# Side-chain swaps in a nanobody designed against methionine–tRNA ligase

The target, methionine–tRNA ligase (possibly a single domain of it): MEYVDFQTFSKIDLRVGKIIEAEDVPNSRKLIKVIVDLGPLGKRQILSGIKKWYRPEELVGKTVVVVANLKPKKMANLESQGMILMAEEKEGEKPVFIAPIEPVAPGSKIY

The starting binder, a 112-residue nanobody: EVQLVESGGGLVQAGGSLRLSCVASGITLSTHWNAWYRQPPGNERDWVATILGDWTNYADSVKGRFTVSRDNAKNTLYLQMNSLEPEDTATYYCWDDKADIWGQGTLVTVSS

The predicted pose of the binder on its target:
């Protein structure tokens, strides 16, 4: 693993988002589809491999951290338009959402 | 001074087309998120489209009818609006992420 300079880190566009819709992805063991409000950047469809630990109903309304400029990717015949950051204590254990400690608006920059 | 100026709005009949322009000065648009929003009379501002580089995204209500684009040489953001409906009547605003600024808006009225 090598050091990363600030210029490289600065290429990653991290934003606060709010999950406004969520549903299971049919025929997928791993994926839930969410729609995330990124404020002025608009809405994003994101696929997240959290189905084992989360139900869609509990995701709506959560504040999250999104990689907003991640190259879109096809997953399960859907397009994922970003990535939600997660923390895990141990590999393979329940991933936990990352959010600001205090409320901030969707679309707020993270640095 | 950083400024965004929208133009190209006007009165059009349903089924018609308009192209909106947003000219930026004091800031270069080429590497930032840009968006179009619209505010129907008496309503809140609604998201229409977002662009970064080659990537574009649209609200469901305008998909297939509207196209966002950017001309970096002219420092101008565009919104091509086709198959216009009376429900598209609104003041249209452009937005720039880096400066976090909005233009003054351009009015589009679609008559039946």
């Amino acid at each position: 693993m090598e050091y990363v300079d600030f210029q490289t880190f600065s290429k990653i566009d991290l934003r606060v988002g709010k999950i406004i819709e969520a549903e299971d992805v049919p025929n997928s063991r791993k994926l839930i589809k969410v729609i995330v409000d990124l404020g002025p950047l608009g809405k994003r469809q994101i696929l997240s491999g959290i189905k084992k630990w989360y139900r869609p109903e509990e995701l709506v309304g959560k504040t999250v951290v999104v990689v907003a400029n991640l190259k879109p990717k096809k997953m399960a015949n859907l397009e994922s338009q970003g990535m939600i950051l997660m923390a895990e204590e141990k590999e393979g254990e329940k991933p936990v959402f990352i959010a600001p400690i205090e409320p901030v608006a969707p679309g707020s920059k993270i640095y | 001074e950083v400024q965004l100026v929208e133009s190209g709005g006007g009165l059009v009949q349903a089924g018609g087309s308009l192209r909106l322009s947003c000219v930026a000065s004091g800031i270069t648009l080429s590497t930032h998120w840009n968006a179009w929003y619209r505010q129907p009379p008496g309503n809140e501002r609604d998201w229409v489209a977002t662009i970064l580089g080659d990537w574009t995204n649209y609200a469901d209500s305008v998909k297939g009818r509207f196209t966002v684009s950017r001309d970096n040489a002219k420092n101008t953001l565009y919104l091509q609006m086709n198959s216009l409906e009376p429900e598209d009547t609104a003041t249209y605003y452009c937005w720039d992420d880096k400066a976090d600024i909005w233009g003054q808006g351009t009015l589009v009225t679609v008559s039946s």

Residues are numbered sequentially along each chain, with no antibody numbering scheme. Every structure and outcome here was predicted by computer, and none was tested experimentally.

## The site

The target offered a stretch from Gly39 to Arg44, mostly strand, with hydrophobic side chains at Pro40 and Leu41. Around it lay the charged residues Asp13 and Arg15, a loop from Ala68 to Pro72, and Gln81 and Lys109.

In the starting binder, Trp33 in CDR1 hydrogen-bonded to target Asp13 and rested against Leu41, Arg44, Ala68 and Asn69. Framework Tyr37 hydrogen-bonded to the target backbone at Gly39 and Pro40, while framework Trp47 covered Gly42 and Lys43. CDR2 contributed Thr50, Trp55 and Asn57, and CDR3 contributed Trp95 and Asp97.

Each variant was built on, and compared with, the best design so far, called the template. Swaps always refer to binder residues.

## Trp55Asp/Trp95Leu/Asp97Leu

Trp55Asp/Trp95Leu/Asp97Leu underperformed badly in silico, giving no reliable pose. Trp55 had lain against target Arg44, Pro72 and Gln81, Trp95 had covered Pro40 and Leu41, and Asp97 had formed a salt bridge with Arg15. Removing large rings along with a charge pair probably cost too much of the interface.

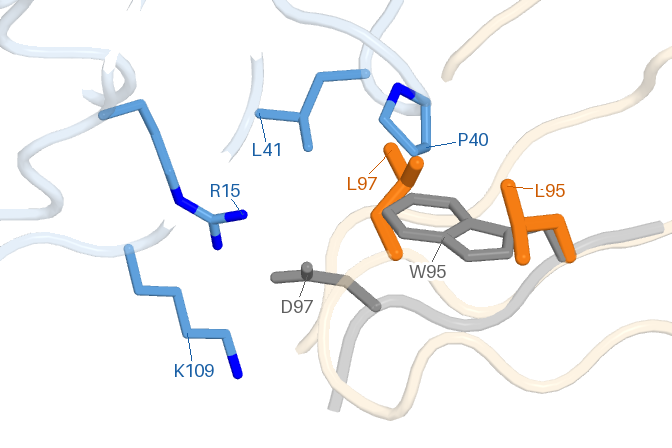
Asp97Leu and Trp95Leu overlaid on the template's pose near target Arg15, Pro40 and Leu41, with old side chains gray, new ones orange and target residues blue. The close-ups each come from a single predicted structure, whose polar contacts are dashed; the text goes by what most predictions agree on, which may be fewer bonds.

## Ala35Leu/Thr50Ile/Lys98Leu

Ala35Leu/Thr50Ile/Lys98Leu was predicted to be very harmful, and the binder could not be placed with confidence. Ala35 in CDR1 had only grazed target Pro40, as Lys98 in CDR3 had Lys109. Thr50 had touched target Leu41 and hydrogen-bonded to its backbone. Isoleucine keeps threonine's branching but lacks its hydroxyl, one plausible source of the loss.

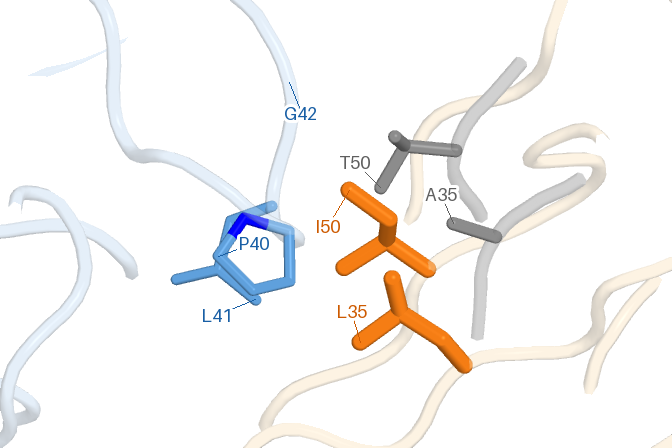
Thr50Ile and Ala35Leu beside target Pro40, Leu41 and Gly42.

## Leu52Lys/Asp97Glu/Lys98Arg

Leu52Lys/Asp97Glu/Lys98Arg was predicted to be harmless but no real gain, so it was not kept. In CDR2, Leu52 had brushed target Asn69, whereas Lys52 formed a salt bridge with Asp13. Glu97 preserved the pairing with target Arg15, and Arg98 found no lasting partner. Binder Trp55 gained a hydrogen bond to the Leu70 backbone, but Trp33 lost Arg44 and Asn69, so gains and losses may have canceled.

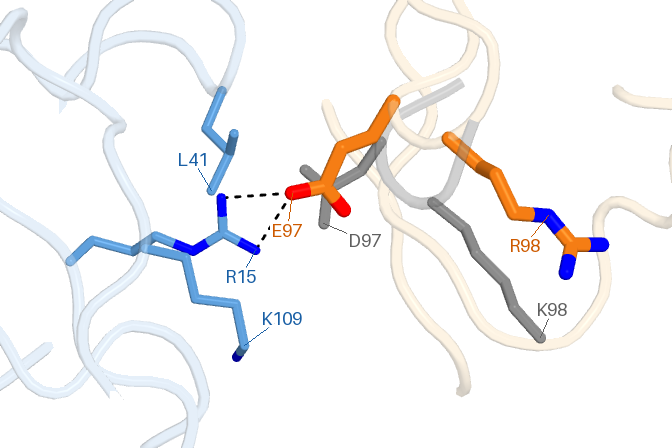
Asp97Glu and Lys98Arg with target Arg15, Leu41 and Lys109.

## Trp55Phe/Asn57Phe

Trp55Phe/Asn57Phe outperformed the template in silico and replaced it. Asn57 had hydrogen-bonded to the backbone of target Lys43. Phe57 instead took over the Arg44, Pro72 and Gln81 surface previously held by Trp55, while Phe55 settled against Asn69, Lys71 and Pro72.

Flat rings pack well against proline and the long stems of arginine and lysine. The wider coverage apparently outweighed the lost hydrogen bond and binder Trp33's lost contact with Arg44, though neither swap was tested alone.

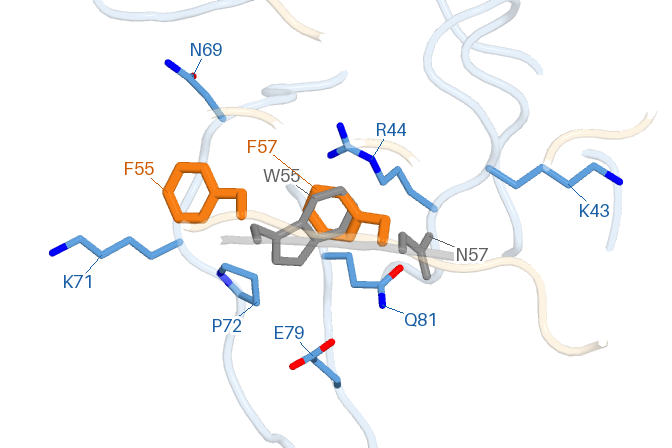
Trp55Phe and Asn57Phe among target Arg44, Asn69, Lys71, Pro72 and Gln81.

## Phe55Tyr/Phe57Tyr/Asp97Thr

Phe55Tyr/Phe57Tyr/Asp97Thr was computed to be strongly unfavorable, with no dependable complex. The tyrosines added hydroxyls to the rings around target Pro72, while threonine removed the charge facing Arg15. Either poorly accommodated hydroxyls or the missing salt bridge could have been responsible.

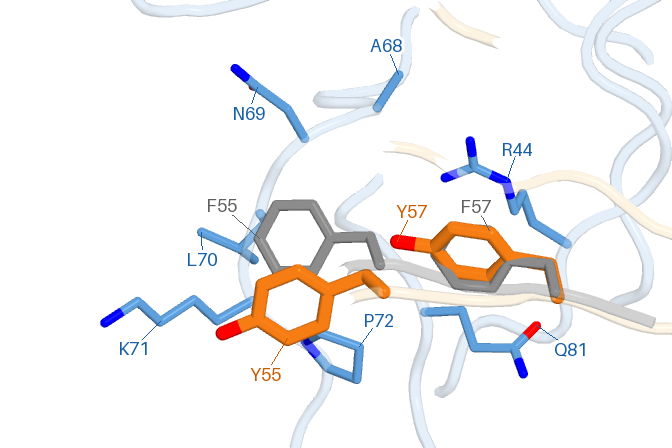
Phe57Tyr and Phe55Tyr near target Arg44, Asn69, Pro72 and Gln81.

## Ala35Val/Thr50Lys

With Ala35Val/Thr50Lys, the design underperformed by a wide margin in silico and its pose became uncertain. Valine added bulk near target Pro40. Lysine replaced the compact hydrogen-bonding group at Leu41 with a long, charged chain. Both crowding and the loss of threonine's hydroxyl were plausible causes.

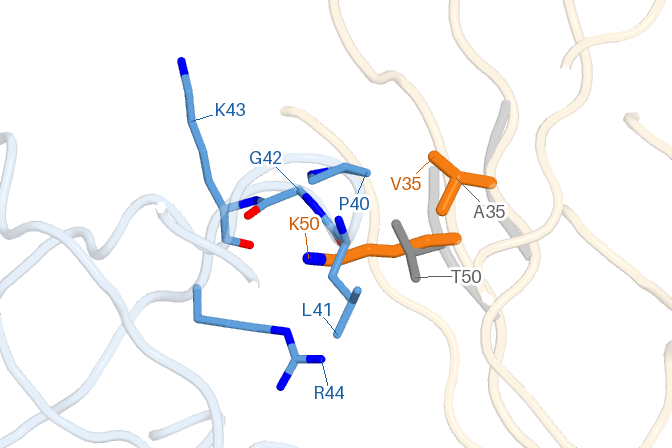
Thr50Lys and Ala35Val overlaid on the template's pose along target Pro40 to Arg44.

## Phe57Leu/Asp97Tyr

Phe57Leu/Asp97Tyr was predicted to do serious harm, leaving no trustworthy pose. Leucine is hydrophobic but lacks the flat face that Phe57 presented to target Arg44, Pro72 and Gln81. Tyrosine, being uncharged, could not replace Asp97 in the salt bridge with target Arg15.

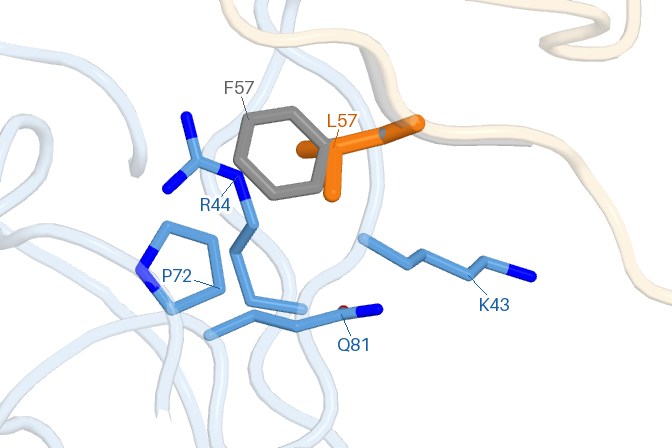
Phe57Leu overlaid on the template's pose near target Arg44, Pro72 and Gln81.

## Ala35Pro/Phe55Ile/Phe57Arg

Ala35Pro/Phe55Ile/Phe57Arg fell far below the template in silico, and no clear docking emerged. Both rings around target Pro72 were gone, and arginine brought a positive charge to a position that had faced target Arg44. Proline may also have distorted the binder's backbone near target Pro40.

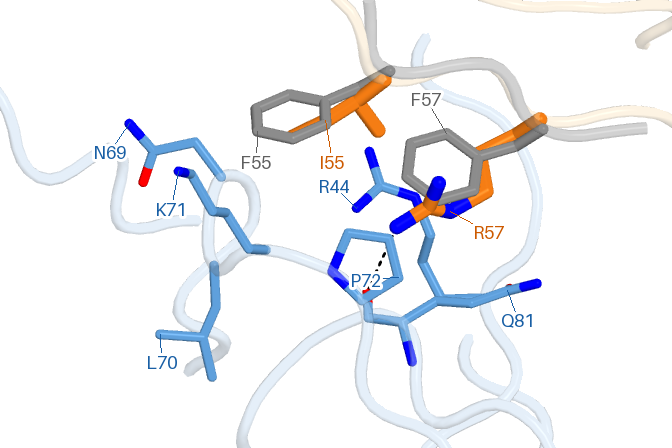
Phe57Arg and Phe55Ile with target Arg44, Lys71, Pro72 and Gln81.

## Thr31Gly/Leu52Lys/Trp95Tyr

Thr31Gly/Leu52Lys/Trp95Tyr was predicted to be helpful and became the template. Position 31 in CDR1 made no lasting target contact before or after. Lys52 again paired with target Asp13, where leucine had offered nothing steady. Tyr95 kept target Pro40 but gave up Leu41, which binder Asp97 now touched, and Phe57 slipped off Pro72.

The salt bridge was an attractive explanation, but it had also appeared in a variant that gained nothing overall, so it could not take sole credit.

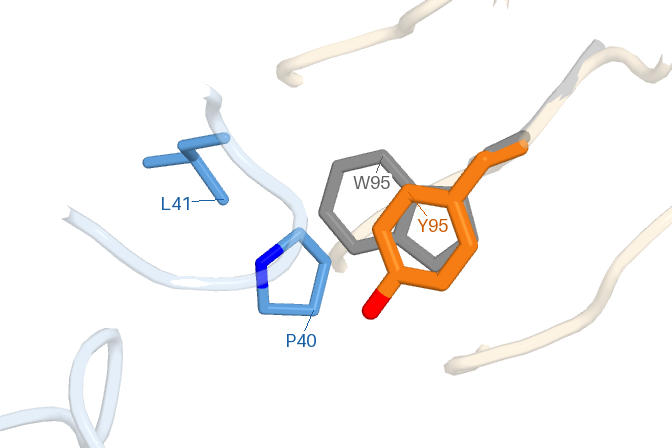
Trp95Tyr beside target Pro40 and Leu41.

## Phe55Ala/Tyr95Lys/Asp97Ser

Phe55Ala/Tyr95Lys/Asp97Ser was computed to be highly unfavorable, and the pose was no longer reliable. Alanine removed the ring lying along target Asn69 to Pro72, lysine replaced the ring on Pro40, and serine dropped the charge facing Arg15. Separate parts of the interface were probably weakened at once.

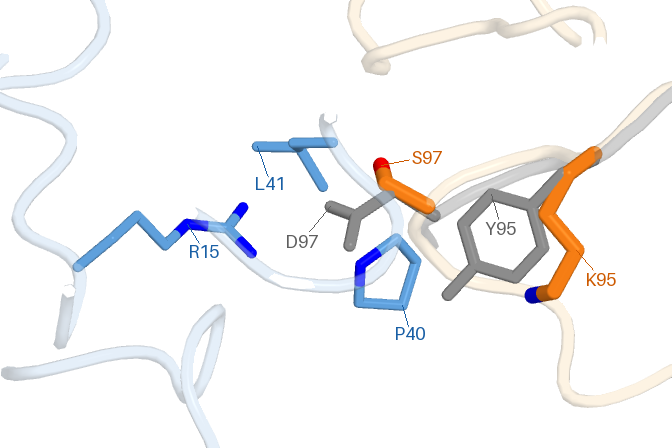
Asp97Ser and Tyr95Lys overlaid on the template's pose near target Arg15, Pro40 and Leu41.

## Ala35Val/Phe55Gln/Phe57Asp

Ala35Val/Phe55Gln/Phe57Asp underperformed severely in silico, with no convincing placement. Aspartate might have been expected to pair with target Arg44, but Phe57 had been packing against that residue and Gln81. Polar side chains at 55 and 57 seemed poor substitutes for the rings, although valine near target Pro40 could also have contributed.

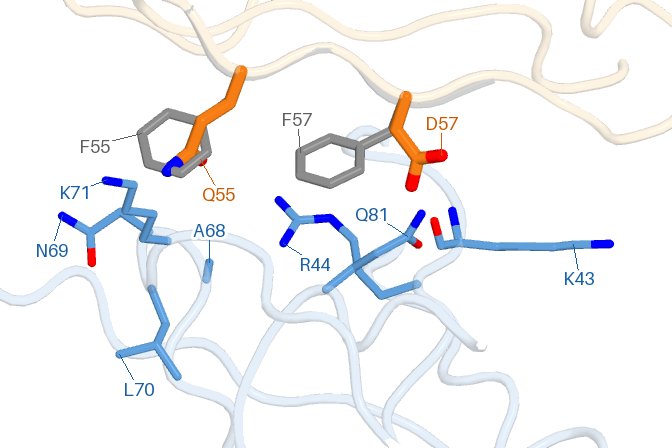
Phe55Gln and Phe57Asp overlaid on the template's pose near target Arg44, Asn69, Lys71 and Gln81.

## Phe55Tyr/Phe57His/Tyr95Ala

The prediction for Phe55Tyr/Phe57His/Tyr95Ala was very unfavorable, and the complex was poorly defined. Rings remained at 55 and 57, but more polar ones would now meet the target's Asn69 loop and Arg44. Alanine also removed most of the side chain covering target Pro40, so the rings alone could not be blamed.

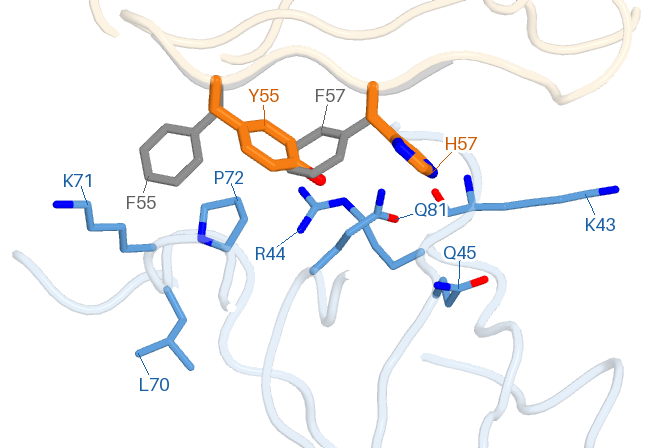
Phe55Tyr and Phe57His overlaid on the template's pose near target Arg44, Leu70, Pro72 and Gln81.

## Trp33Tyr/Phe57Tyr/Asp97Ile

Trp33Tyr/Phe57Tyr/Asp97Ile was predicted to be very harmful, yielding no credible pose. Trp33 had combined a hydrogen bond to target Asp13 with packing on Leu41, Ala68 and Asn69, and tyrosine's different geometry may not have allowed both. Isoleucine could suit target Leu41 but could not pair with Arg15, and Tyr57 added a hydroxyl near Arg44 and Gln81.

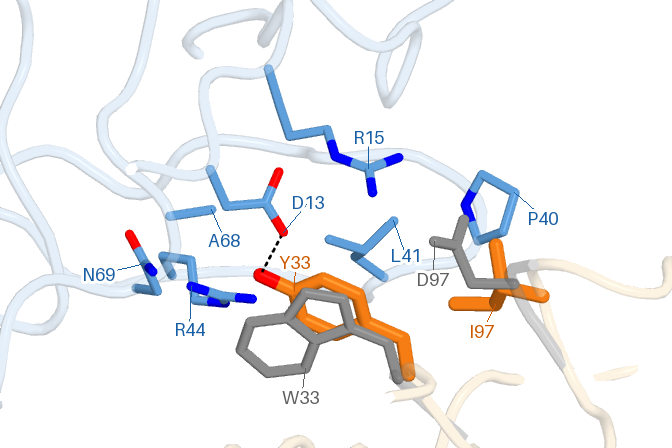
Trp33Tyr and Asp97Ile with target Asp13, Arg15, Leu41 and Ala68.

## Lys52Trp/Phe55Met/Asp97Ser

Lys52Trp/Phe55Met/Asp97Ser greatly underperformed in silico, and the binder's position was left in doubt. The swaps removed the charges that paired with target Asp13 and Arg15. Flexible methionine also replaced the rigid ring along target Asn69 to Pro72. Tryptophan's extra hydrophobic surface apparently could not compensate.

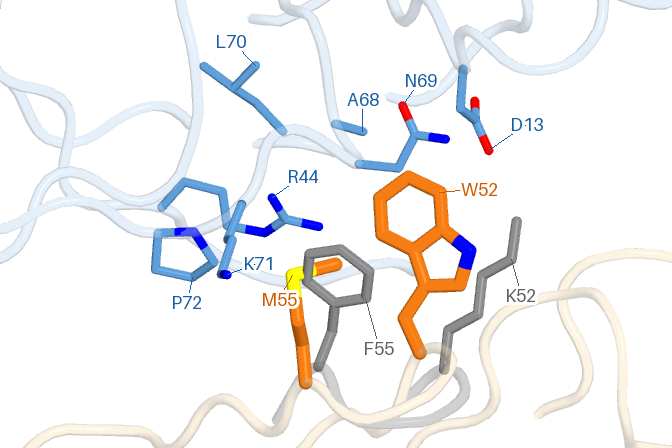
Phe55Met and Lys52Trp overlaid on the template's pose near target Asp13, Asn69 and Pro72.

## Trp33Tyr/Phe57Asn/Lys98Asn

Trp33Tyr/Phe57Asn/Lys98Asn was computed to be much less favorable than the template, with no settled pose. Lys98 had held no steady target contact, making the other swaps likelier causes. Tyrosine altered the ring between target Asp13 and Leu41. Asparagine restored the original residue at 57, but Trp55 was no longer there to cover target Arg44 and Gln81.

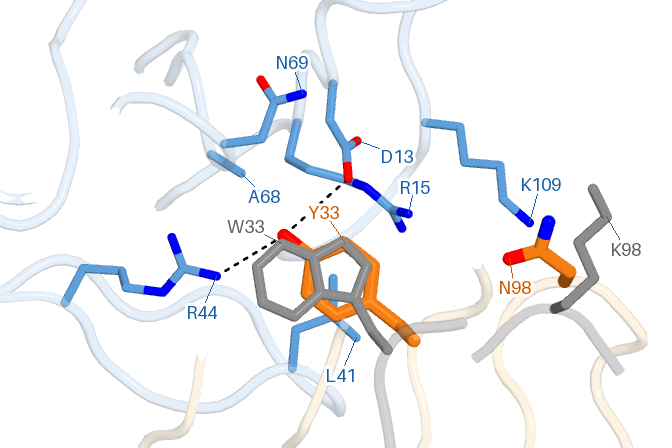
Trp33Tyr and Lys98Asn with target Asp13, Leu41, Asn69 and Lys109.

## Asn34Gln/Gly53Asp/Ala99Gly

Asn34Gln/Gly53Asp/Ala99Gly outperformed the template in silico and was carried forward. These positions, in CDR1, CDR2 and CDR3 respectively, made no steady target contact before or after. Binder Phe57 regained target Pro72, which might reflect a small shift in the loops, but the contacts did not really explain the improvement.

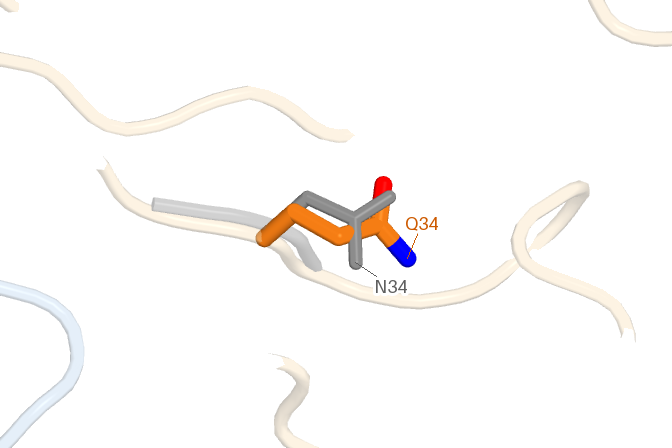
Asn34Gln, with no target residue close enough to be drawn.

## Trp33Gln/Thr50Val/Tyr95Phe

Trp33Gln/Thr50Val/Tyr95Phe was predicted to be severely harmful, and no firm pose resulted. Glutamine could in principle hydrogen-bond to target Asp13, but it lacks the broad ring that covered Leu41 and Ala68. Valine removed the hydroxyl that probably bonded to the Leu41 backbone, and phenylalanine removed the hydroxyl from the ring on target Pro40.

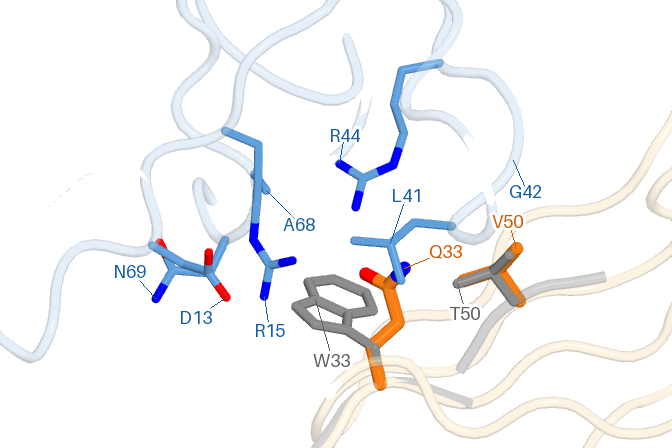
Trp33Gln and Thr50Val overlaid on the template's pose near target Asp13, Leu41 and Ala68.

## Trp33Gln/Phe57Tyr

In silico, Trp33Gln/Phe57Tyr underperformed heavily and gave no reliable complex. Thr50 and Tyr95 were intact this time, yet the design again lacked Trp33's ring against target Leu41 and Ala68. That loss was a likely cause, though the added hydroxyl near target Arg44, Pro72 and Gln81 could not be ruled out.

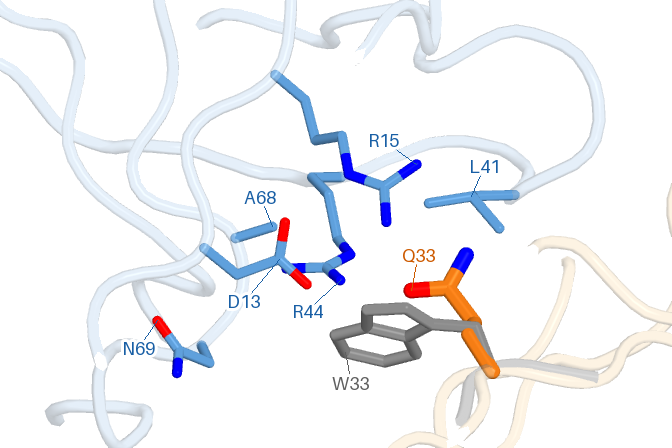
Trp33Gln overlaid on the template's pose near target Asp13, Leu41 and Ala68.

## Phe57Trp/Tyr95Phe

Phe57Trp/Tyr95Phe was computed to be strongly unfavorable, although it retained a pose. Trp57 kept target Arg44 and Gln81 but lost Pro72, while Phe95 still touched Pro40. Binder Lys52 lost its salt bridge with Asp13, Phe55 traded Asn69 for Lys71, and Trp33 gained packing on Asp13 and Arg44. The larger ring may have displaced its neighbors, but the missing hydroxyl at 95 could also have mattered.

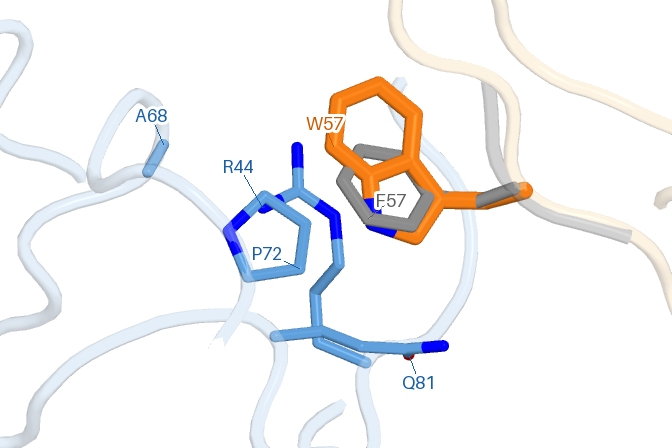
Phe57Trp with target Arg44, Ala68, Pro72 and Gln81.

## The resulting design

The best design combined Trp55Phe/Asn57Phe, Thr31Gly/Leu52Lys/Trp95Tyr and Asn34Gln/Gly53Asp/Ala99Gly. It far outperformed the starting nanobody in silico, and its interface was predicted with confidence.

Its sequence: EVQLVESGGGLVQAGGSLRLSCVASGITLSGHWQAWYRQPPGNERDWVATIKDDFTFYADSVKGRFTVSRDNAKNTLYLQMNSLEPEDTATYYCYDDKGDIWGQGTLVTVSS

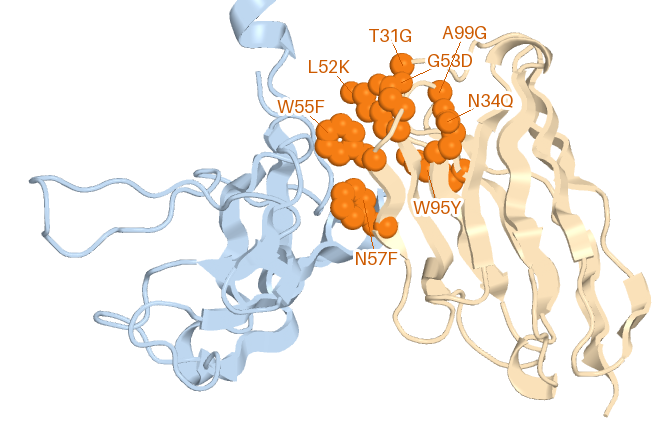
The whole final complex, with the target pale blue, the binder pale orange and side chains that differ from the start as orange spheres.

## What this target wants from a binder

The predictions favored aromatic packing supported by well-placed polar groups. At the center, they favored binder Trp33 against target Asp13, Leu41 and Ala68, and Thr50 hydrogen-bonding to the Leu41 backbone. Tyr95 or the original tryptophan covered target Pro40. Framework Tyr37 and Trp47 held the stretch from Gly39 to Lys43 but were never varied.

In CDR2, the preferred arrangement was Phe55 on target Asn69, Leu70 and Pro72, with Phe57 on Arg44, Pro72 and Gln81. The favored charges were an acid at binder position 97 for target Arg15, either aspartate or apparently glutamate, and lysine at 52 for Asp13.

The predictions argued against removing the acid at 97, replacing Trp33 or Thr50, changing Ala35, or putting a nonaromatic residue at 95. Even other aromatics did poorly in place of the phenylalanine pair. Because every swap came with others, these preferences remained inferences from combinations.